# Sequence variants of a 64-residue minibinder against a clathrin-adaptor sigma subunit

The target is the AP complex subunit sigma from Mytilus.

Target sequence: MIKFIFLFNKIGKPRIVRFYDNPLESQRITVQKEVSNFCLAHSKQEGILDYKDYTLVYRHYGNLVFAAGITEDENELAVLELLHNLVETLMKYLNKVVSCIIILNMDKVHMILDEMIIEGYISETNQSRILAPLQLLDTVRK

Starting binder: SRAERERRVQAQKDRMDAAEDEMFDKVLEMRQQGASQAEKEAEVDRFLVLRKGQEPVLEAIKRQ

Predicted complex (target, then binder):
């Protein structure tokens, strides 16, 4: 199971926060700070780290870090590839994956994540299928 | 020297990153204040034009 997906910059400022394991509200900020601090303590552009009772999978893309917390029964390499697929999907839709474009399109970024992951499990990996609802929405709004 | 060039490259990257963080915070503040999507897009577009002008500066430093 994917417990959460976070996106933060290279100094730990949050950009996207998604929880799938429904933690207590009081724990949400603490988990975010702990994960960003732990991931940023490592210099590699990607990694798989044991942290407390879960595994962290992370990748750097420019000034941004994509991180997922997963349970031990989840496939670490599949989640590492999911983070890459997320970045590629965002690049196709936004043309540029930088913080200020993410905040402009926050609702659409969450819609992409909703197509890819359902209740903490990978549901869709085909980028065209992931983007189809957004492309339809953009046609209506034009 | 290489060390001096590396320090200047890093300093320019840090300034560009700090400007991006500031722009994010500005858009977030505009969103919280109820600014329209068009207003937020205009601010980001202004920023991206300025940032595009900074790329030749970074490349010139890398080549020194």
């Amino acid at each position: 199971m994917i417990k959460f997906i976070f996106l933060f910059n290279k100094i730990g400022k949050p950009r996207i926060v998604r929880f799938y394991d429904n933690p207590l509200e009081s724990q949400r900020i603490t988990v975010q700070k702990e994960v960003s601090n732990f991931c940023l303590a490592h210099s590699k552009q990607e990694g798989i780290l044991d942290y407390k009772d879960y595994t962290l999978v992370y990748r750097h893309y420019g000034n941004l870090v994509f991180a997922a917390g997963i349970t031990e029964d989840e496939n670490e390499l599949a989640v590492l590839e999911l983070l890459h697929n997320l970045v590629e999907t965002l690049m196709k839709y936004l043309n540029k994956v930088v913080s200020c474009i993410i905040i402009l399109n926050m609702d659409k970024v969450h819609m992409i994540l909703d197509e890819m992951i359902i209740e903490g499990y990978i549901s869709e990996t085909n980028q065209s299928r992931i983007l189809a609802p957004l492309q339809l929405l953009d046609t209506v709004r034009k | 020297s290489r060390a001096e060039r590396e320090r200047r490259v890093q300093a320019q990257k840090d300034r560009m990153d700090a400007a991006e963080d500031e722009m994010f915070d500005k858009v977030l503040e505009m969103r919280q204040q109820g600014a329209s999507q068009a207003e937020k897009e205009a601010e980001v577009d202004r920023f991206l034009v300025l940032r595009k002008g900074q790329e030749p500066v970074l490349e010139a430093i890398k080549r020194q």

Structures and binding changes alike are computed here, and no measurement has confirmed the direction of any change.

1. The first variant carries E to A at position 29, in the binder's helix 1. E29 has no steady contact with the target. The mutation is worth a look, because it is predicted to leave binding about where it was. A29 touches nothing either, while binder D21 gains a salt bridge with target K13 and binder L28 packs against target I103. Losing a charge that meets no partner probably costs little. The starting design remains the incumbent.

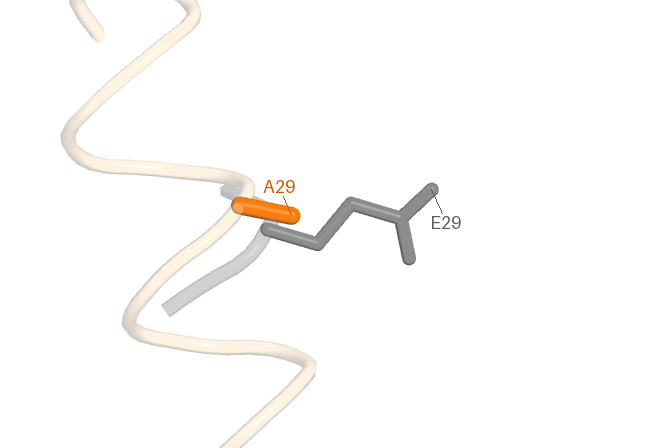
Close-up of E29A, with the old side chain in gray, the new one in orange and target residues in blue; no target residue is close enough to be drawn. Here and below, any dashes link polar atoms that lie close in one sampled model; some don't hold up in repeat predictions, and the text doesn't count them.

2. Next comes R to E at position 46, in helix 2 of the binder, a full reversal of charge. R46 makes no steady target contact. Logged against the incumbent, R46E is predicted to be equivalent. E46 also stays clear of the target, and the one new contact is binder L48 against target I101. The likely reading is that position 46 is too far from the target for its charge to matter much. The incumbent is unchanged.

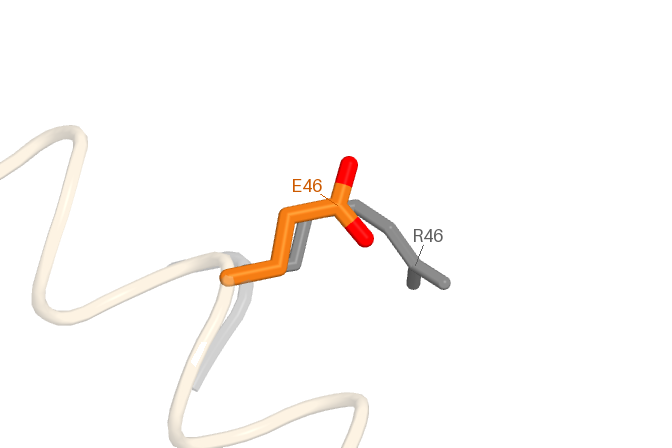
Close-up of R46E; no target residue is close enough to be drawn.

3. This variant pairs D to N at position 21 with F to W at position 24, both in helix 1. D21 hydrogen-bonds to target N9 and forms a salt bridge with target R15; F24 packs against R15, S99 and I103. Taken together, D21N and F24W are predicted to hurt binding. Neither new side chain is placed with confidence, so no new contacts can be read. N lacks the charge for a salt bridge and W is bulkier than F, but the pair does not show which change matters. The incumbent stays.

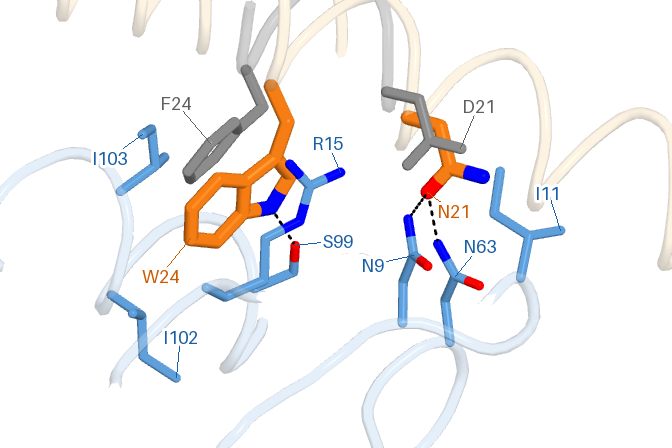
Close-up of D21N and F24W, with target residues N9, I11, R15, N63, S99, I102 and I103.

4. The mutation here is F to N at position 47, in helix 2, where F47 packs against target C100. Carrying F47N, the binder is predicted to be impaired in binding relative to the incumbent. The model gives N47 no reliable position. A small polar side chain probably cannot replace the greasy surface that the aromatic ring offers C100. The starting design is kept.

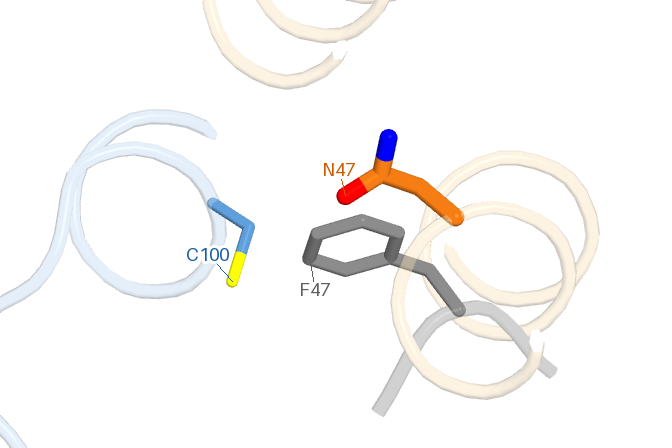
Close-up of F47N, with target residue C100.

5. V to W at position 27 puts a large aromatic in place of a compact side chain in helix 1. V27 packs against target I103. The V27W substitution is predicted to reduce affinity for the target by a large margin. W27 does not settle into a trustworthy pose. Size is the likely problem, since W needs much more room than V next to I103. The incumbent does not change.

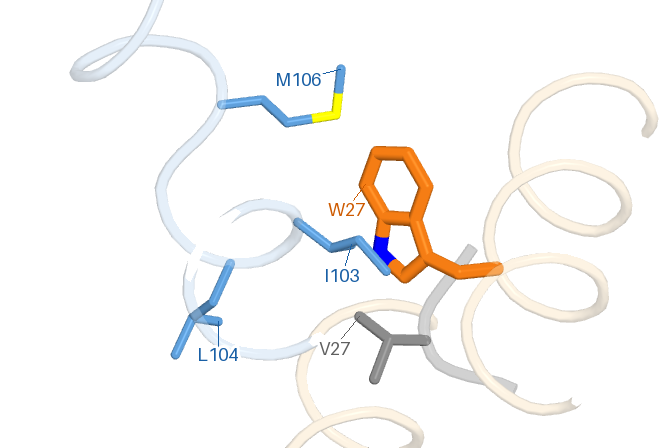
Close-up of V27W, with target residues I103, L104 and M106.

6. V to I at position 44, in helix 2, adds a single carbon. V44 packs against target C100 and L104. The binder bearing V44I is predicted to stick to the target worse than the incumbent. I44 keeps both contacts, but the surroundings change: binder Q37 loses its hydrogen bond to the backbone of L104, and E20 exchanges its bond to the backbone of S99 for one to the S99 side chain. E20 also packs on N63, and D21 on N9. The extra bulk may disturb these neighbors, though the contacts alone do not prove it. The incumbent holds.

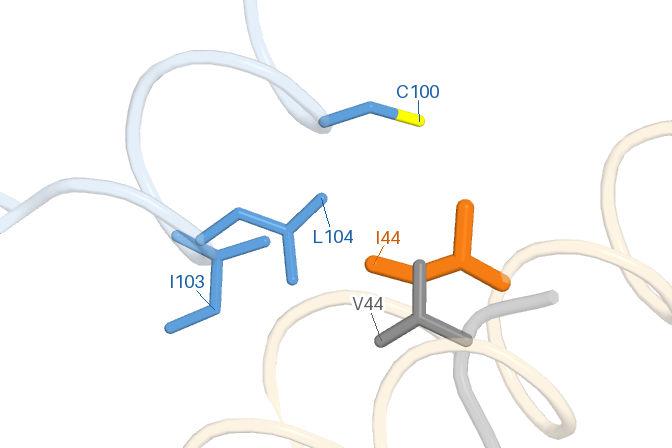
Close-up of V44I, with target residues C100, I103 and L104.

7. Position 21 is changed alone here, from D to V. D21 holds a hydrogen bond to target N9 and a salt bridge with target R15. D21V is worth a look, because it is predicted to impair binding. V21 has no dependable placement in the model. The simplest inference is that V, uncharged and nonpolar, can form neither of the interactions that D21 makes. The incumbent remains the starting design.

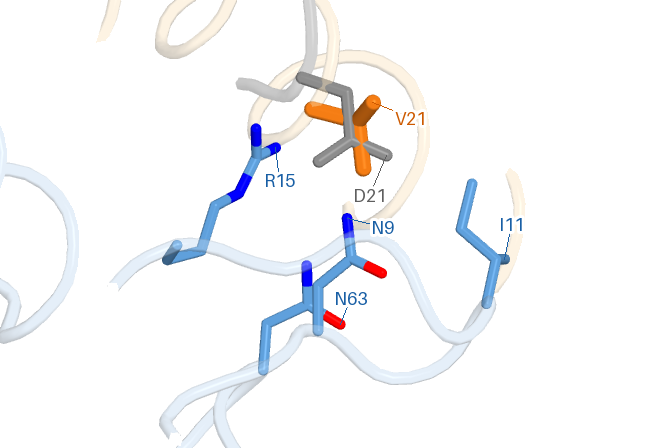
Close-up of D21V, with target residues N9, I11, R15 and N63.

8. Position 27 returns with V to M, a longer but flexible side chain, where V27 packs against target I103. Logged against the incumbent, V27M is predicted to be worse. M27 keeps I103 and adds L104. Elsewhere, E20 gains a salt bridge with R15 and D21 packs on K13, but D17 loses its salt bridge with K10 and E20 its hydrogen bond to the backbone of S99. As with W, a side chain larger than V may fit poorly here, even when it makes more contact. The incumbent is retained.

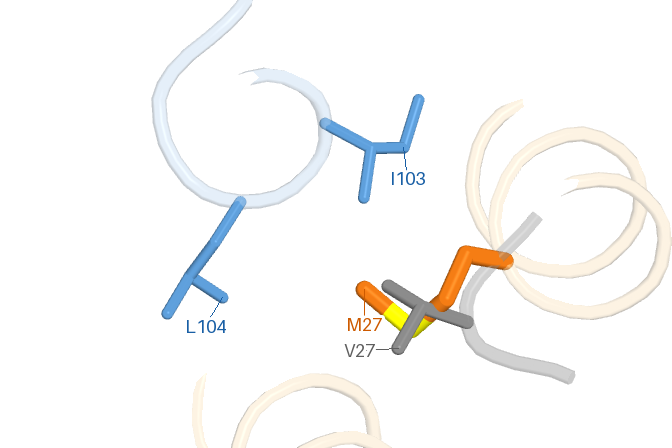
Close-up of V27M, with target residues I103 and L104.

9. Q to G at position 10 removes a whole side chain near the start of helix 1. Q10 makes only a glancing contact with target K10. On Q10G, the prediction is that it does not change binding noticeably. G10 has no steady contact, while D21 gains a hydrogen bond to target N63 and L48 packs against target I101. So slight a contact probably contributed little. The incumbent stands.

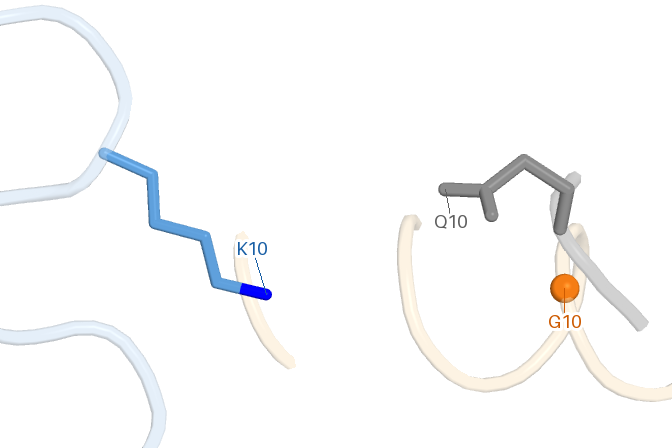
Close-up of Q10G, with target residue K10.

10. Two helix 2 mutations come together: Q to S at position 37 and L to M at position 48. Q37 hydrogen-bonds to the backbone of target L104; L48 lightly touches K96, C100 and I101. Carrying both, the binder is predicted to be essentially unchanged in binding. S37 loses its contact, M48 just reaches C100, and the whole pose shifts. E20 now pairs with R15, D21 packs on K13 and L28 on I103, whereas D17 loses K10, E20 loses the backbone of S99 and V44 loses C100. Gains may offset losses, but the two mutations cannot be separated. The incumbent stays.

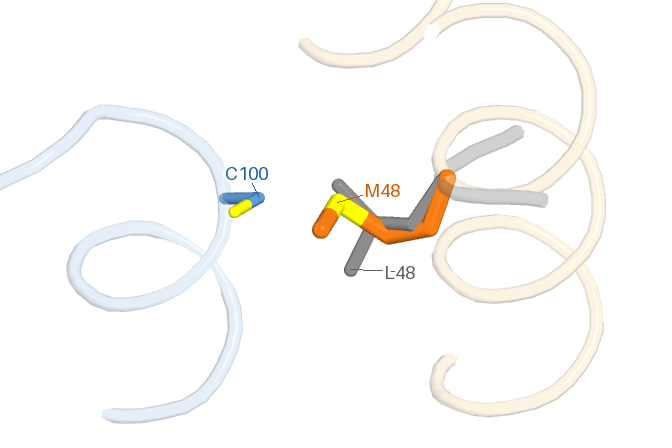
Close-up of L48M, with the old binder laid onto the new pose and target residue C100 drawn.

11. This variant joins Q to M at position 10 with F to L at position 24. Q10 only grazes target K10, whereas F24 packs against R15, S99 and I103. The combined Q10M and F24L substitutions are predicted to reduce affinity for the target greatly. Neither new residue is confidently placed. L lacks the aromatic ring of F, which may matter at position 24, but with M10 also present the loss cannot be assigned. The incumbent is unchanged.

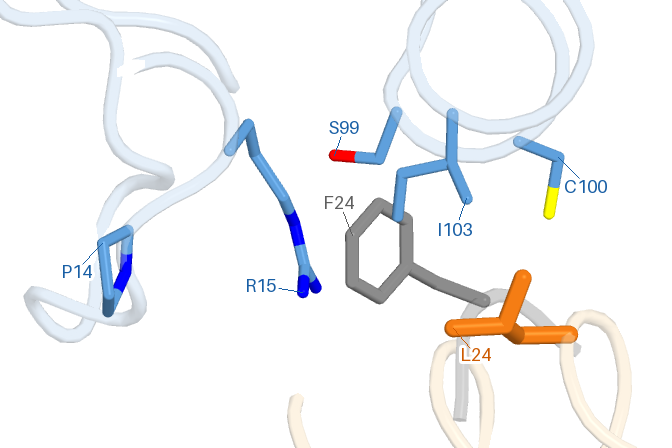
Close-up of F24L, with target residues P14, R15, S99, C100 and I103.

12. In helix 2, K to F at position 40 is combined with V to A at position 44. K40 has a faint contact with target L104; V44 packs against C100 and L104. The binder bearing both is predicted to stick to the target worse than the incumbent. The model is unsure of both new side chains. A44 offers less nonpolar surface than V44, a plausible cause, yet the new aromatic at position 40 could equally be responsible. The starting design is kept.

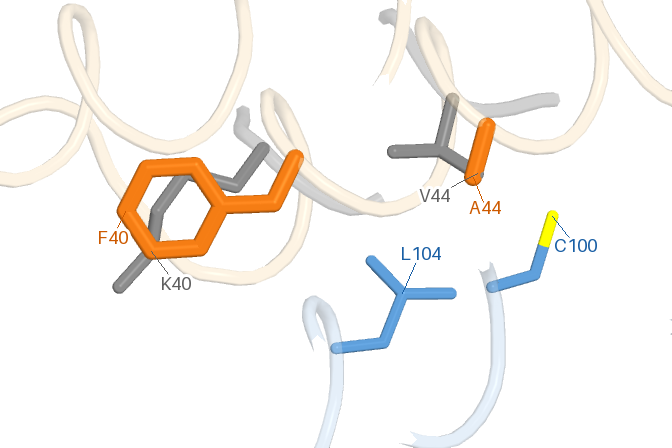
Close-up of K40F and V44A, with target residues C100 and L104.

13. D to E at position 17, in helix 1, keeps the negative charge and lengthens the side chain by one carbon. D17 packs against target K10 and N63 and forms a salt bridge with K10. D17E is worth a look, because it is predicted to impair binding. E17 keeps only light contact with K10 and N63, and the salt bridge is gone. Charge alone therefore seems insufficient; the length of the side chain probably matters too. The incumbent holds.

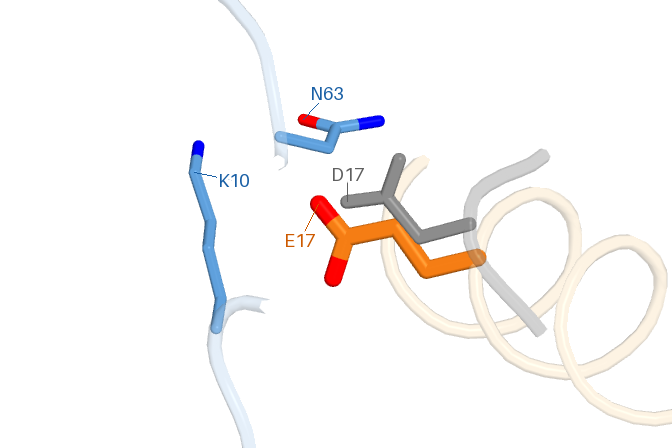
Close-up of D17E, with target residues K10 and N63.

14. E to I at position 20 replaces an acid with a branched nonpolar side chain. E20 packs on target S99 and hydrogen-bonds to its backbone. Logged against the incumbent, E20I is predicted to be worse. I20 has no confident position. The side chain of I cannot form hydrogen bonds, so the polar link to S99 is presumably lost. The incumbent remains.

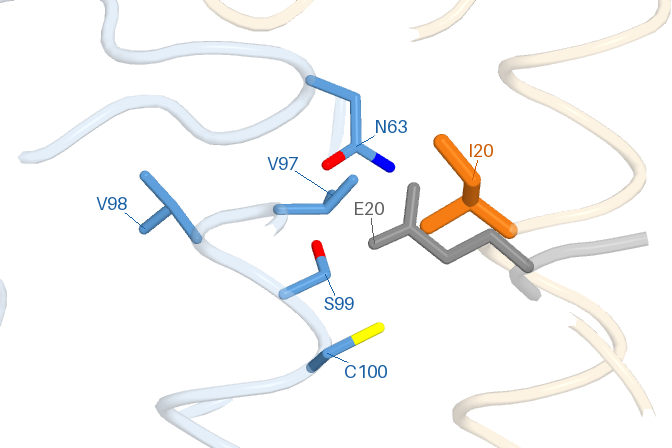
Close-up of E20I, with target residues N63, V97, V98, S99 and C100.

15. R to F at position 31, toward the end of helix 1, trades a long charged side chain for an aromatic one. R31 packs against target M106. The prediction for R31F is that it hurts binding to the target. F31 is not reliably placed. F might be expected to suit M106, so the result hints that the length or charge of R is useful here, perhaps because acidic D107 is the next residue along. The incumbent is still the starting design.

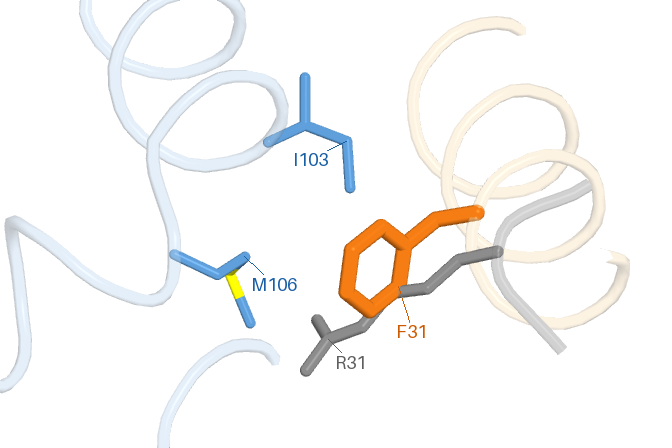
Close-up of R31F, with target residues I103 and M106.

16. V to I at position 9 in helix 1 is paired with P to A at position 56 in helix 2. Neither V9 nor P56 has a steady target contact. Carrying both mutations, the binder is predicted to be greatly improved in binding relative to the incumbent. I9 and A56 also stay off the target, though E20 now packs on N63, D21 hydrogen-bonds to N63 and L28 packs on I103. Since A suits a helix better than P does, a steadier binder is possible, but these contacts do not explain so large a gain, and the credit cannot be divided. This variant, with V9I and P56A, becomes the incumbent.

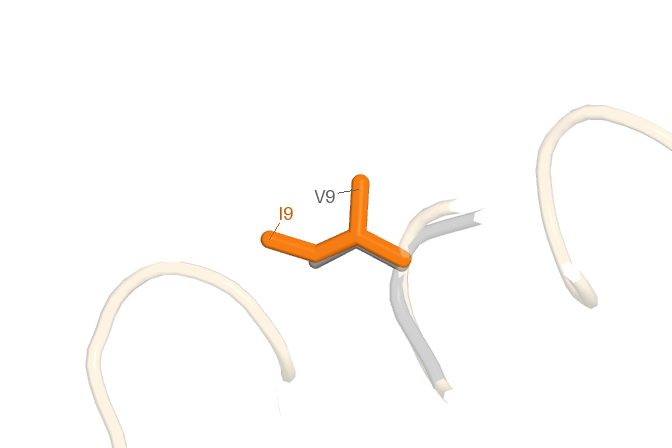
Close-up of V9I, with the old binder laid onto the new pose; no target residue is close enough to be drawn.

17. On that new background, D to Q at position 25 removes a negative charge from helix 1. D25 makes no steady contact with the target. The D25Q substitution is predicted to enhance affinity for the target. Q25 makes no contact itself, but the pose shifts: E20 gains a salt bridge with R15 and packs on S99 while leaving N63, and D17 moves from K10 and N63 to I11. Relieving repulsion among the crowded acids of helix 1 is one possible cause, not an established one. The incumbent now carries V9I, P56A and D25Q.

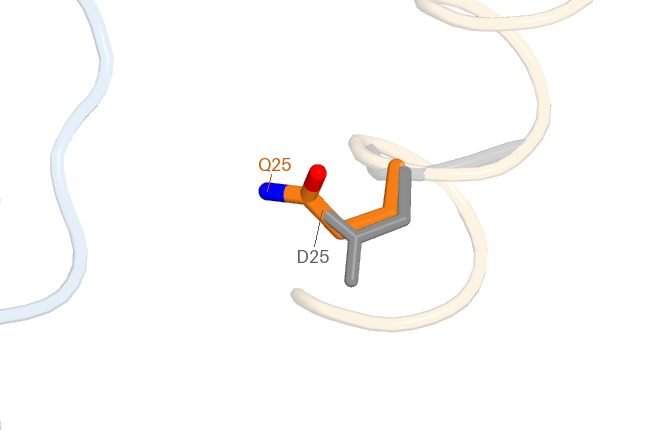
Close-up of D25Q, with the old binder laid onto the new pose; no target residue is close enough to be drawn.

18. F to W at position 24 is now made alone. In the present incumbent, F24 packs against target R15, S99, I103 and M106. The binder bearing F24W is predicted to stick to the target far worse than the incumbent. W24 finds no dependable pose. Both residues are aromatic, so the larger size of W is the likelier obstacle at a position already touching four target residues. The incumbent is unchanged.

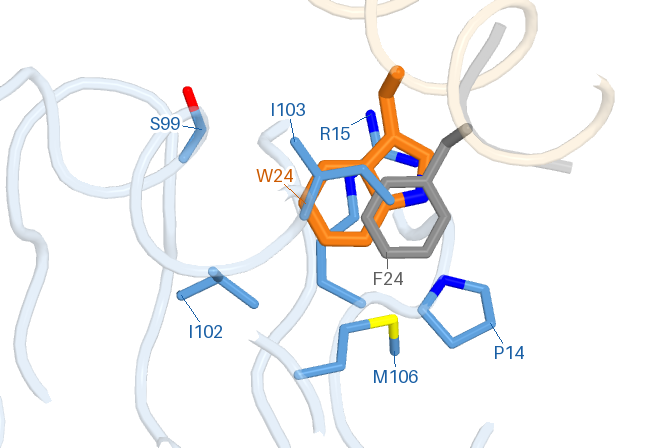
Close-up of F24W, with target residues P14, R15, S99, I102, I103 and M106.

19. The same F to W at position 24 is combined with E to Q at position 55, in helix 2. F24 has the four contacts just described; E55 has no steady contact. The pair is worth a look, because it is predicted to impair binding severely. Neither W24 nor Q55 is confidently placed. F24W alone gives a similarly large predicted loss, so it probably accounts for much of this one, and E55Q shows no sign of rescuing it. The incumbent stays.

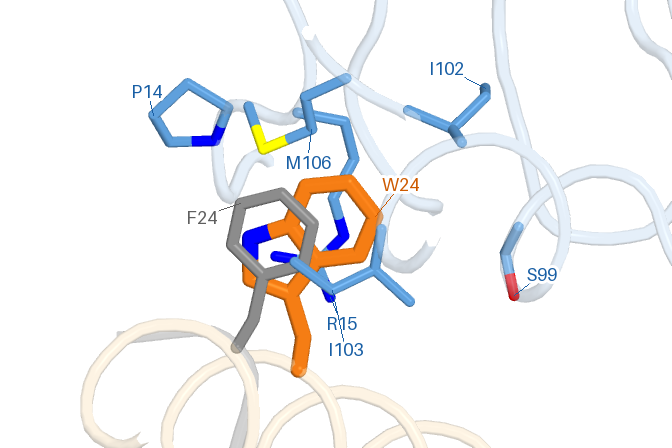
Close-up of F24W, with target residues P14, R15, S99, I102, I103 and M106.

The best design overall is therefore the variant with V9I, D25Q and P56A, predicted to bind far better than the starting binder.

Final binder: SRAERERRIQAQKDRMDAAEDEMFQKVLEMRQQGASQAEKEAEVDRFLVLRKGQEAVLEAIKRQ

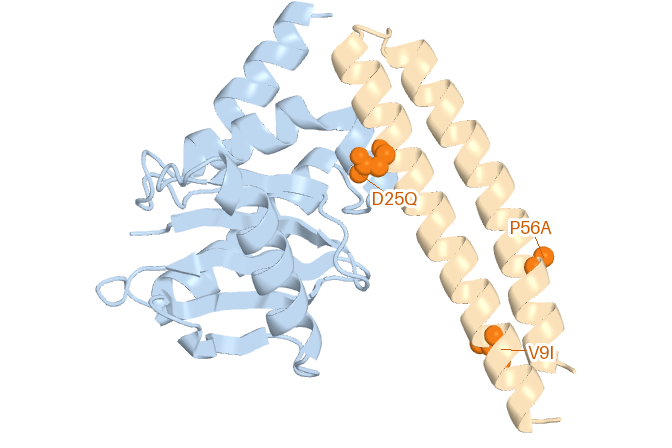
The whole final complex, with the target in pale blue, the binder in pale orange and the side chains that differ from the start as orange spheres.

What this target wants from a binder, as far as the predictions show, is a helix with acids at one end, compact nonpolar residues in the middle and a basic residue at the far end. In the final model, E20 and D21 both form salt bridges with target R15, and E20 also hydrogen-bonds to S99. The predictions favor keeping these acids: I at position 20 and V at position 21 both lose. At position 17 they favor D over the longer E, although D17 ends up packing on I11 rather than pairing with K10.

F24 is the central aromatic, touching R15, S99, I103 and M106. W is strongly disfavored there; L is doubtful, having been tried only alongside Q10M. V27 meets I103 and should stay small, since both M and W lose. R31 packs on M106 and pairs with D107 in the final model, which favors R over F.

On helix 2, V44 sits against C100 and L104. I is disfavored, and A lost only in company with K40F. F47 is favored over N, although its contact with C100 is not among those of the final model. Q37 bonds to the backbone of L104, yet replacing it together with L48 costs little, so its importance remains open.

Positions away from the target deserve attention too. V9I with P56A, and then D25Q, give the predicted gains without touching the target themselves, while E29A and R46E change little. The predictions favor leaving the contacting residues alone, avoiding oversized side chains at positions 24 and 27, and looking for improvement in the residues that support the helices.